Substitutions in a nanobody against a ferredoxin

The target was a ferredoxin from Thermotogota, with this sequence: MKKHFEITIKFDWCKKCGICYYVCPTGALEKGAMAEPVIANIDKCVGCSMCENLCPDFAIDVKEKDTEKRGVKVGN

The starting nanobody, numbered sequentially like the target, was: QVQLQESGGGLVQAGGSLRLSCAASGTLYSINNMGWYRQAPGKEREFVATIFINGRPFYADSVKGRFTISRDNAKNTVYLQMNSLKPEDTAVYYCAVLDTNPYHPYYLRRYWGQGTQVTVSS

All structures and binding effects here came from computation rather than measurement.

The first mutant combined L98F, P105T and Y106L in CDR3. Against the starting design, it lost heavily on predicted affinity and was discarded. L98 had packed against target V23, and P105 had grazed the surface. Y106 had rested on target C17 and P56 while hydrogen bonding to D57, which a leucine side chain cannot do. The mutant could not be placed reliably, so its own contacts were unknown.

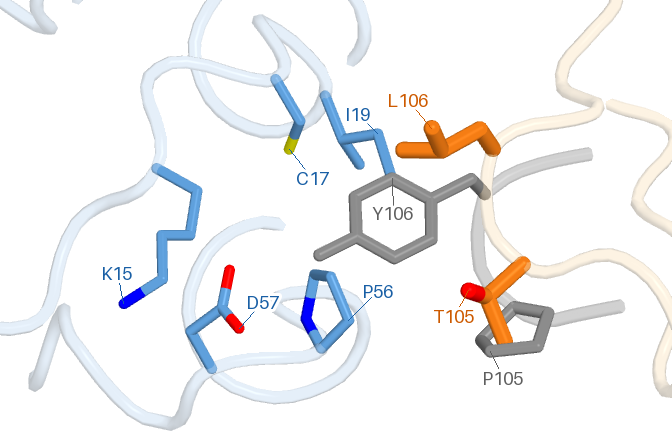
Y106L and P105T near target C17, I19, P56 and D57, with old side chains gray, new ones orange and target residues blue. These views use one predicted model apiece and draw its polar contacts as dashes; the text counts only contacts that most of the models share.

With the running best as the baseline, Y59D in CDR2 and Y106Q in CDR3 lowered predicted affinity. Either residue at 59 only brushed target V46, but Q106 kept none of the tyrosine's contacts. That loss probably outweighed a new hydrogen bond from framework Y37 to the backbone of target P25.

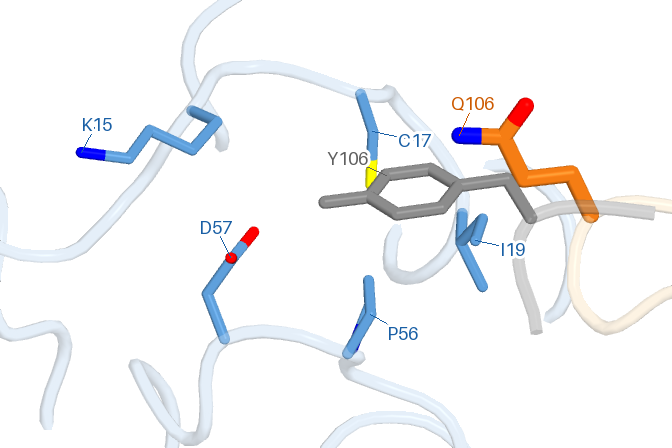
Y106Q near target C17, P56 and D57.

With F58L in CDR2 and R109K and R110N in CDR3, modelled binding was much weaker than for the running best. F58 had covered target V46, G47 and C48, whereas the smaller leucine missed G47. N110 kept a backbone hydrogen bond to target Y22 but lacked the arginine's bonds to the backbone of Y22 and V23. Position 109 stayed peripheral, and a new bond from binder R56 to the backbone of target C48 evidently did not compensate.

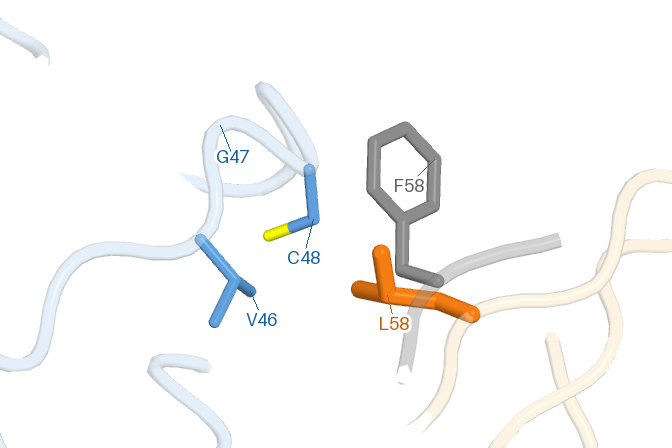
F58L beside target V46, G47 and C48.

N32H in CDR1 and T100K in CDR3 made predicted binding stronger, and both entered the running best. The old side chains had scarcely reached the target. H32 now packed against target M50 and L54, and K100 against L54. A ring and a longer carbon chain plausibly covered this hydrophobic helical patch better, although binder L108 lost contact with target Y22.

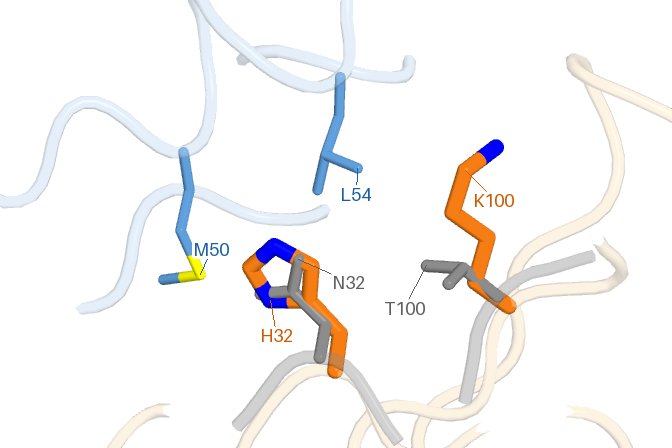
N32H and T100K beside target M50 and L54.

When introduced into this binder, N54R in CDR2 and R110Y in CDR3 improved predicted binding and were carried forward. Position 54 made no lasting contact before or after. Y110 kept the backbone hydrogen bond to target Y22 and a bond to the backbone of V23, and extended its packing from Y22 to V23. This aromatic coverage was the likelier source of the gain, which came despite binder Y106 losing its bond to target D57.

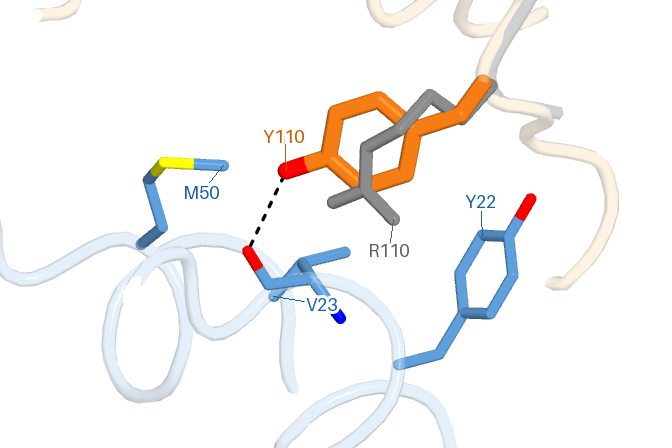
R110Y near target Y22, V23 and M50.

F52V and Y59M in CDR2 and L98T in CDR3, when placed in the running best, shifted predicted binding very unfavorably. No dependable pose emerged. F52 had packed against target C48 and M50, and L98 against V23, while Y59 was marginal. Shortening both hydrophobic side chains may have left gaps in the interface.

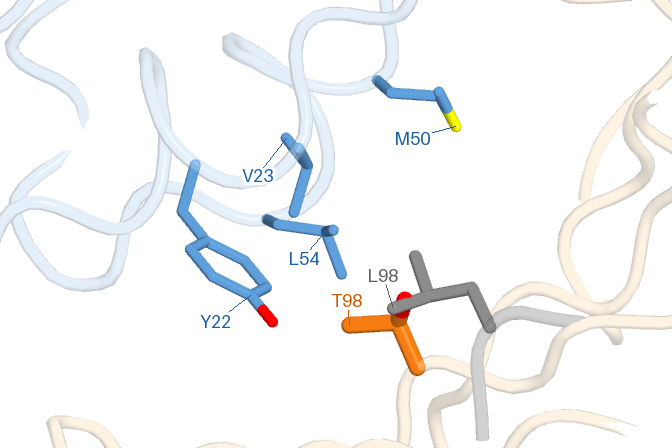
L98T near target Y22, V23, M50 and L54.

Against the running best, the CDR3 mutant K100I, P105R and Y106R won on predicted affinity and replaced it. R106 gave up the tyrosine's contact with target C17 but still packed against I19 and P56, and added a salt bridge to D57. Arginine seemed suited to this spot, where a long chain could lie on nonpolar residues and end at a carboxylate. I100 maintained packing on target L54, which R105 merely grazed. Binder H32 and L108 lost contact with target L54 and I19, respectively. No substitution could be credited alone.

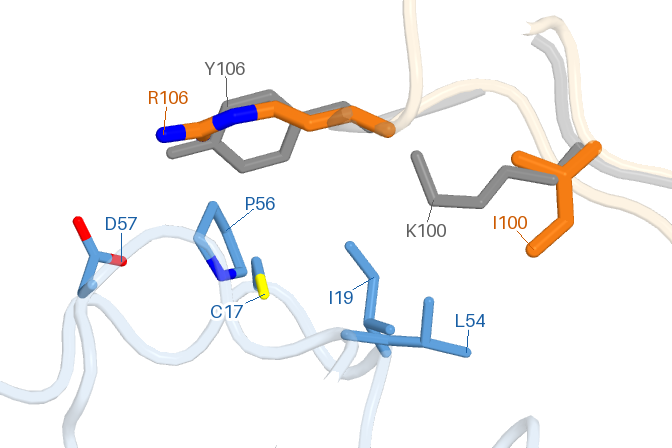
Y106R and K100I near target I19, L54, P56 and D57.

Relative to this new baseline, H32V in CDR1 and R106M lowered predicted affinity sharply. V32 hardly reached target M50, where histidine had packed. The uncharged M106 retained target I19 but lost P56 and the salt bridge to D57. Binder I100 also slipped off target L54, so the damage may have been spread over several sites.

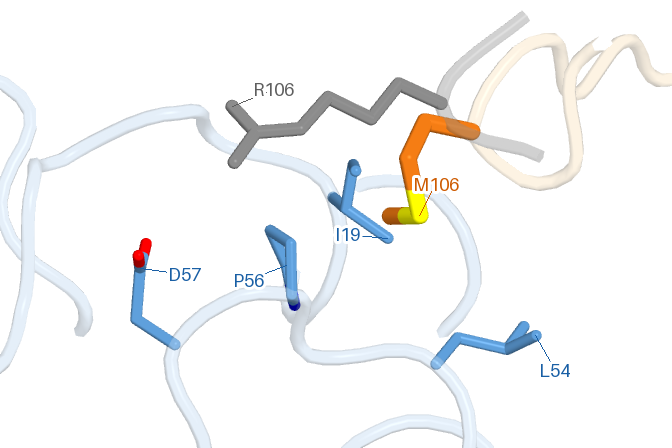
R106M near target I19, P56 and D57.

With Y103E, R106Y and Y110M in CDR3, modelled binding was weaker than for the running best. Position 103 had no persistent contact in either form. Y106 kept target P56 but lost I19 and the salt bridge, while M110 held target Y22 but neither packed against V23 nor bonded to its backbone.

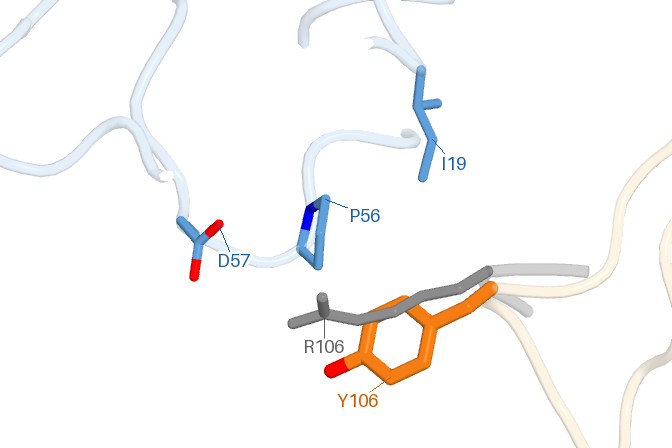
R106Y near target I19, P56 and D57.

F58Y and Y59D in CDR2, with L108R in CDR3, made predicted binding far weaker. The complex was too uncertain to interpret. The substitutions added a hydroxyl to the ring that had covered target V46 to C48, an acid next to it, and a charge where leucine had packed against target Y22 and V23. Any of these might have been costly.

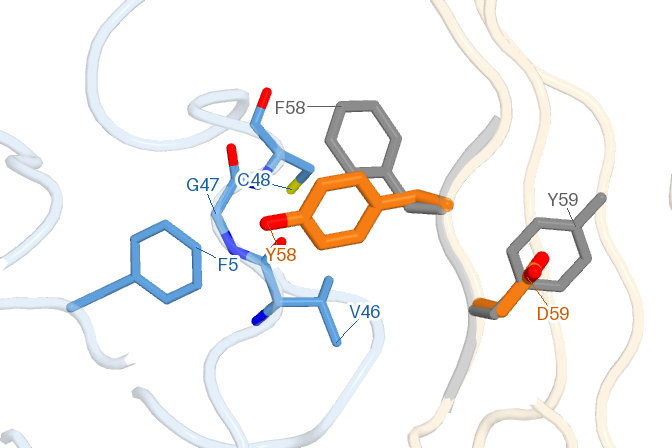
F58Y and Y59D near target V46, G47 and C48, with the mutant superimposed on the earlier design's pose.

Introduced without Y103E, R106Y and Y110M impaired predicted binding, so the earlier decline did not require the glutamate. Y106 packed against target C17 and P56 but formed no salt bridge, and M110 again let go of target V23. Binder H32 and L108 regained target L54 and I19, apparently without making up the difference.

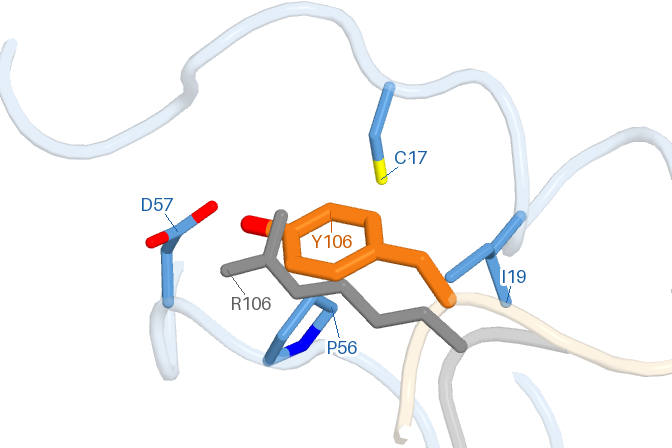
R106Y near target C17, P56 and D57.

F52W in CDR2 and L108Y in CDR3, placed in the running best, shifted predicted binding strongly for the worse. W52 left target C48 and packed against S49, M50 and N53. Y108 traded target V23 for I19 and hydrogen bonded to the backbone of C17. Binder H32 gained a bond to target N53, but F58 lost target V46. The bulkier rings may have made new contacts at the expense of the original fit.

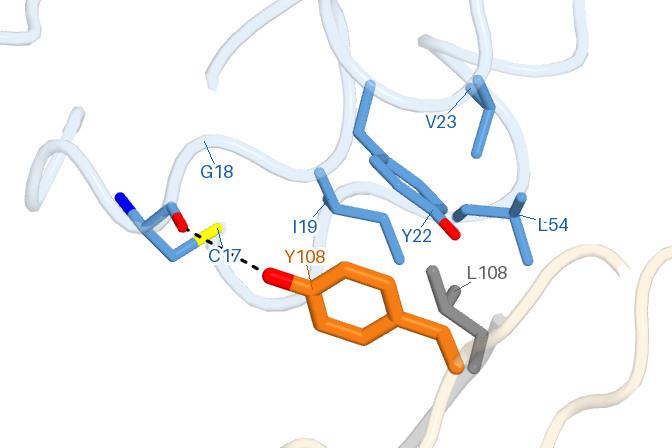
L108Y near target C17, I19, Y22 and V23.

Against the running best, the mutant with F58K and Y59F in CDR2 and R106M lost badly on predicted affinity. It had no trustworthy pose. Removing both the ring on target V46 to C48 and the charge paired with target D57 plausibly weakened separate anchors at once.

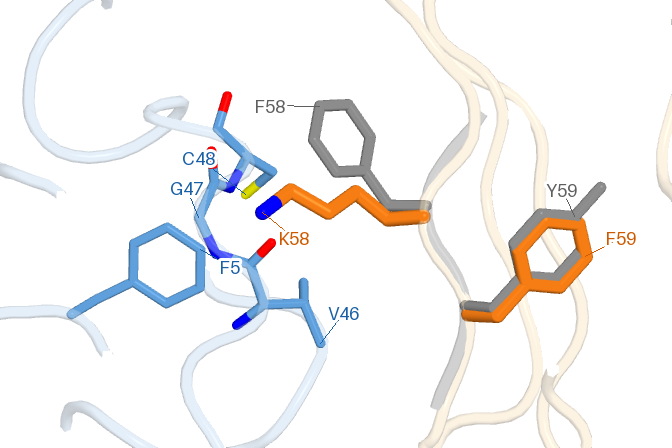
F58K and Y59F near target V46, G47 and C48, with the mutant overlaid on the earlier design's pose.

Compared with the running best, F58W in CDR2 and R109T in CDR3 greatly lowered predicted affinity. The local contacts did not explain this, since W58 still covered target V46 to C48 and position 109 still only skimmed target Y22. Elsewhere, binder I100, R106 and L108 lost target L54, P56 and V23, respectively. Despite some gains by binder H32 and L108, this suggested a less favorable seating of CDR3.

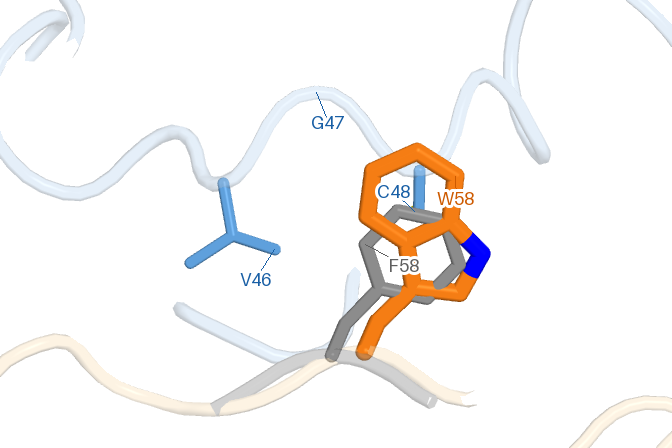
F58W beside target V46, G47 and C48.

With F58L, R106G and L108G in place, modelled binding was far weaker than for the running best. No credible pose was found. Besides shrinking the CDR2 ring, the substitutions removed the side chains that had engaged target I19, Y22, V23, P56 and D57, and the glycines may also have loosened CDR3.

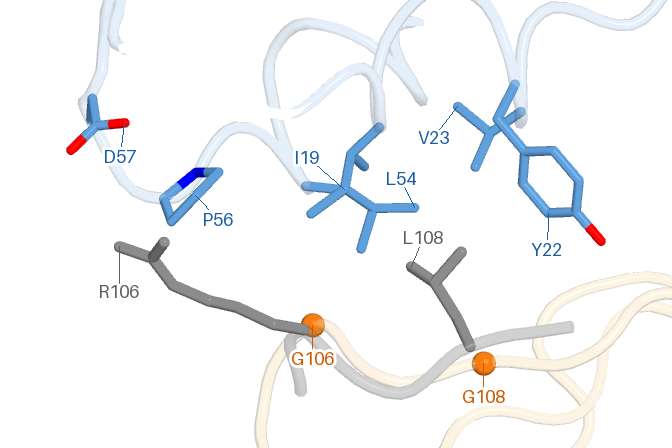
R106G and L108G near target I19, Y22, V23, P56 and D57, with the mutant set onto the earlier design's pose.

I100T, R106S and R109Y in CDR3 made predicted binding weaker. The small polar T100 no longer held target L54, and S106 lost target I19, P56 and D57, probably for lack of reach. Y109 remained peripheral, while binder L108 moved from target Y22 and V23 to I19.

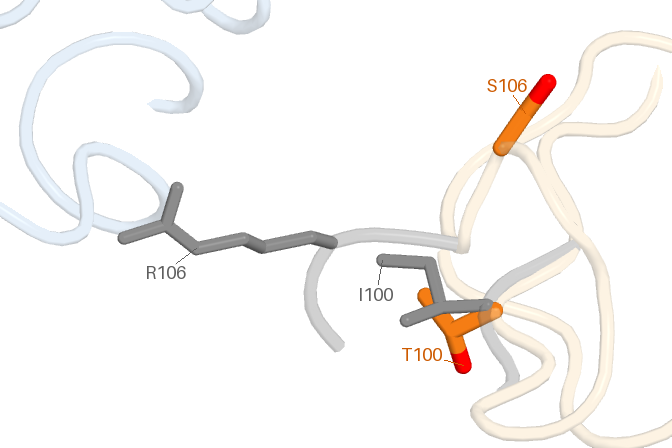
R106S and I100T, with the old binder superimposed on the new pose and no target residue close enough to be drawn.

The best design overall carried N32H, N54R, T100I, P105R, Y106R and R110Y. It had a confidently modelled interface and was predicted to bind far better than the starting nanobody. Its sequence was: QVQLQESGGGLVQAGGSLRLSCAASGTLYSIHNMGWYRQAPGKEREFVATIFIRGRPFYADSVKGRFTISRDNAKNTVYLQMNSLKPEDTAVYYCAVLDINPYHRRYLRYYWGQGTQVTVSS

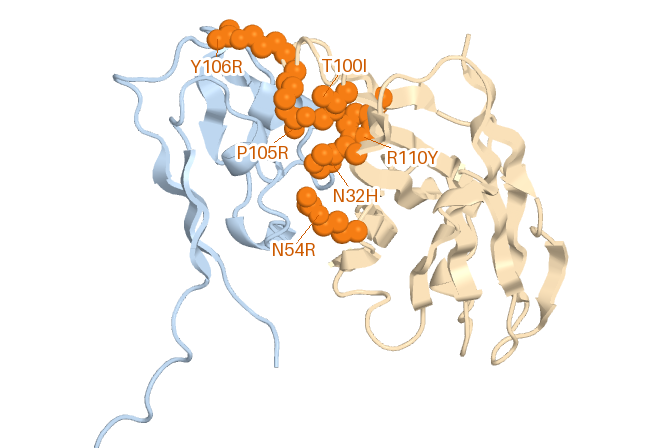
The final complex, with the target pale blue, the binder pale orange and side chains that differ from the start shown as orange spheres.

The predictions favored a binder that fitted the target's largely nonpolar surface closely, although substitutions were always tested in groups, so individual preferences remain inferences. Binder F52 and F58 covered target V46 to C48 and M50, L98 and L108 lay against target Y22 and V23, and Y110 combined aromatic packing with backbone hydrogen bonding there. H32 and I100 supplied packing on target M50 and L54, while R106 offered length for target I19 and P56 and a positive charge for D57. The framework was never varied, but its Y37 and F47 covered target P25, T26 and V46, and its D61 paired with target K2.

The predictions argued against replacing binder F52, F58, L98 or L108, since every mutant that did so fared far worse, whether the new side chain was larger or smaller. They also disfavored giving up the arginine at 106, placing methionine or asparagine at 110, and returning to small side chains at 32 and 100.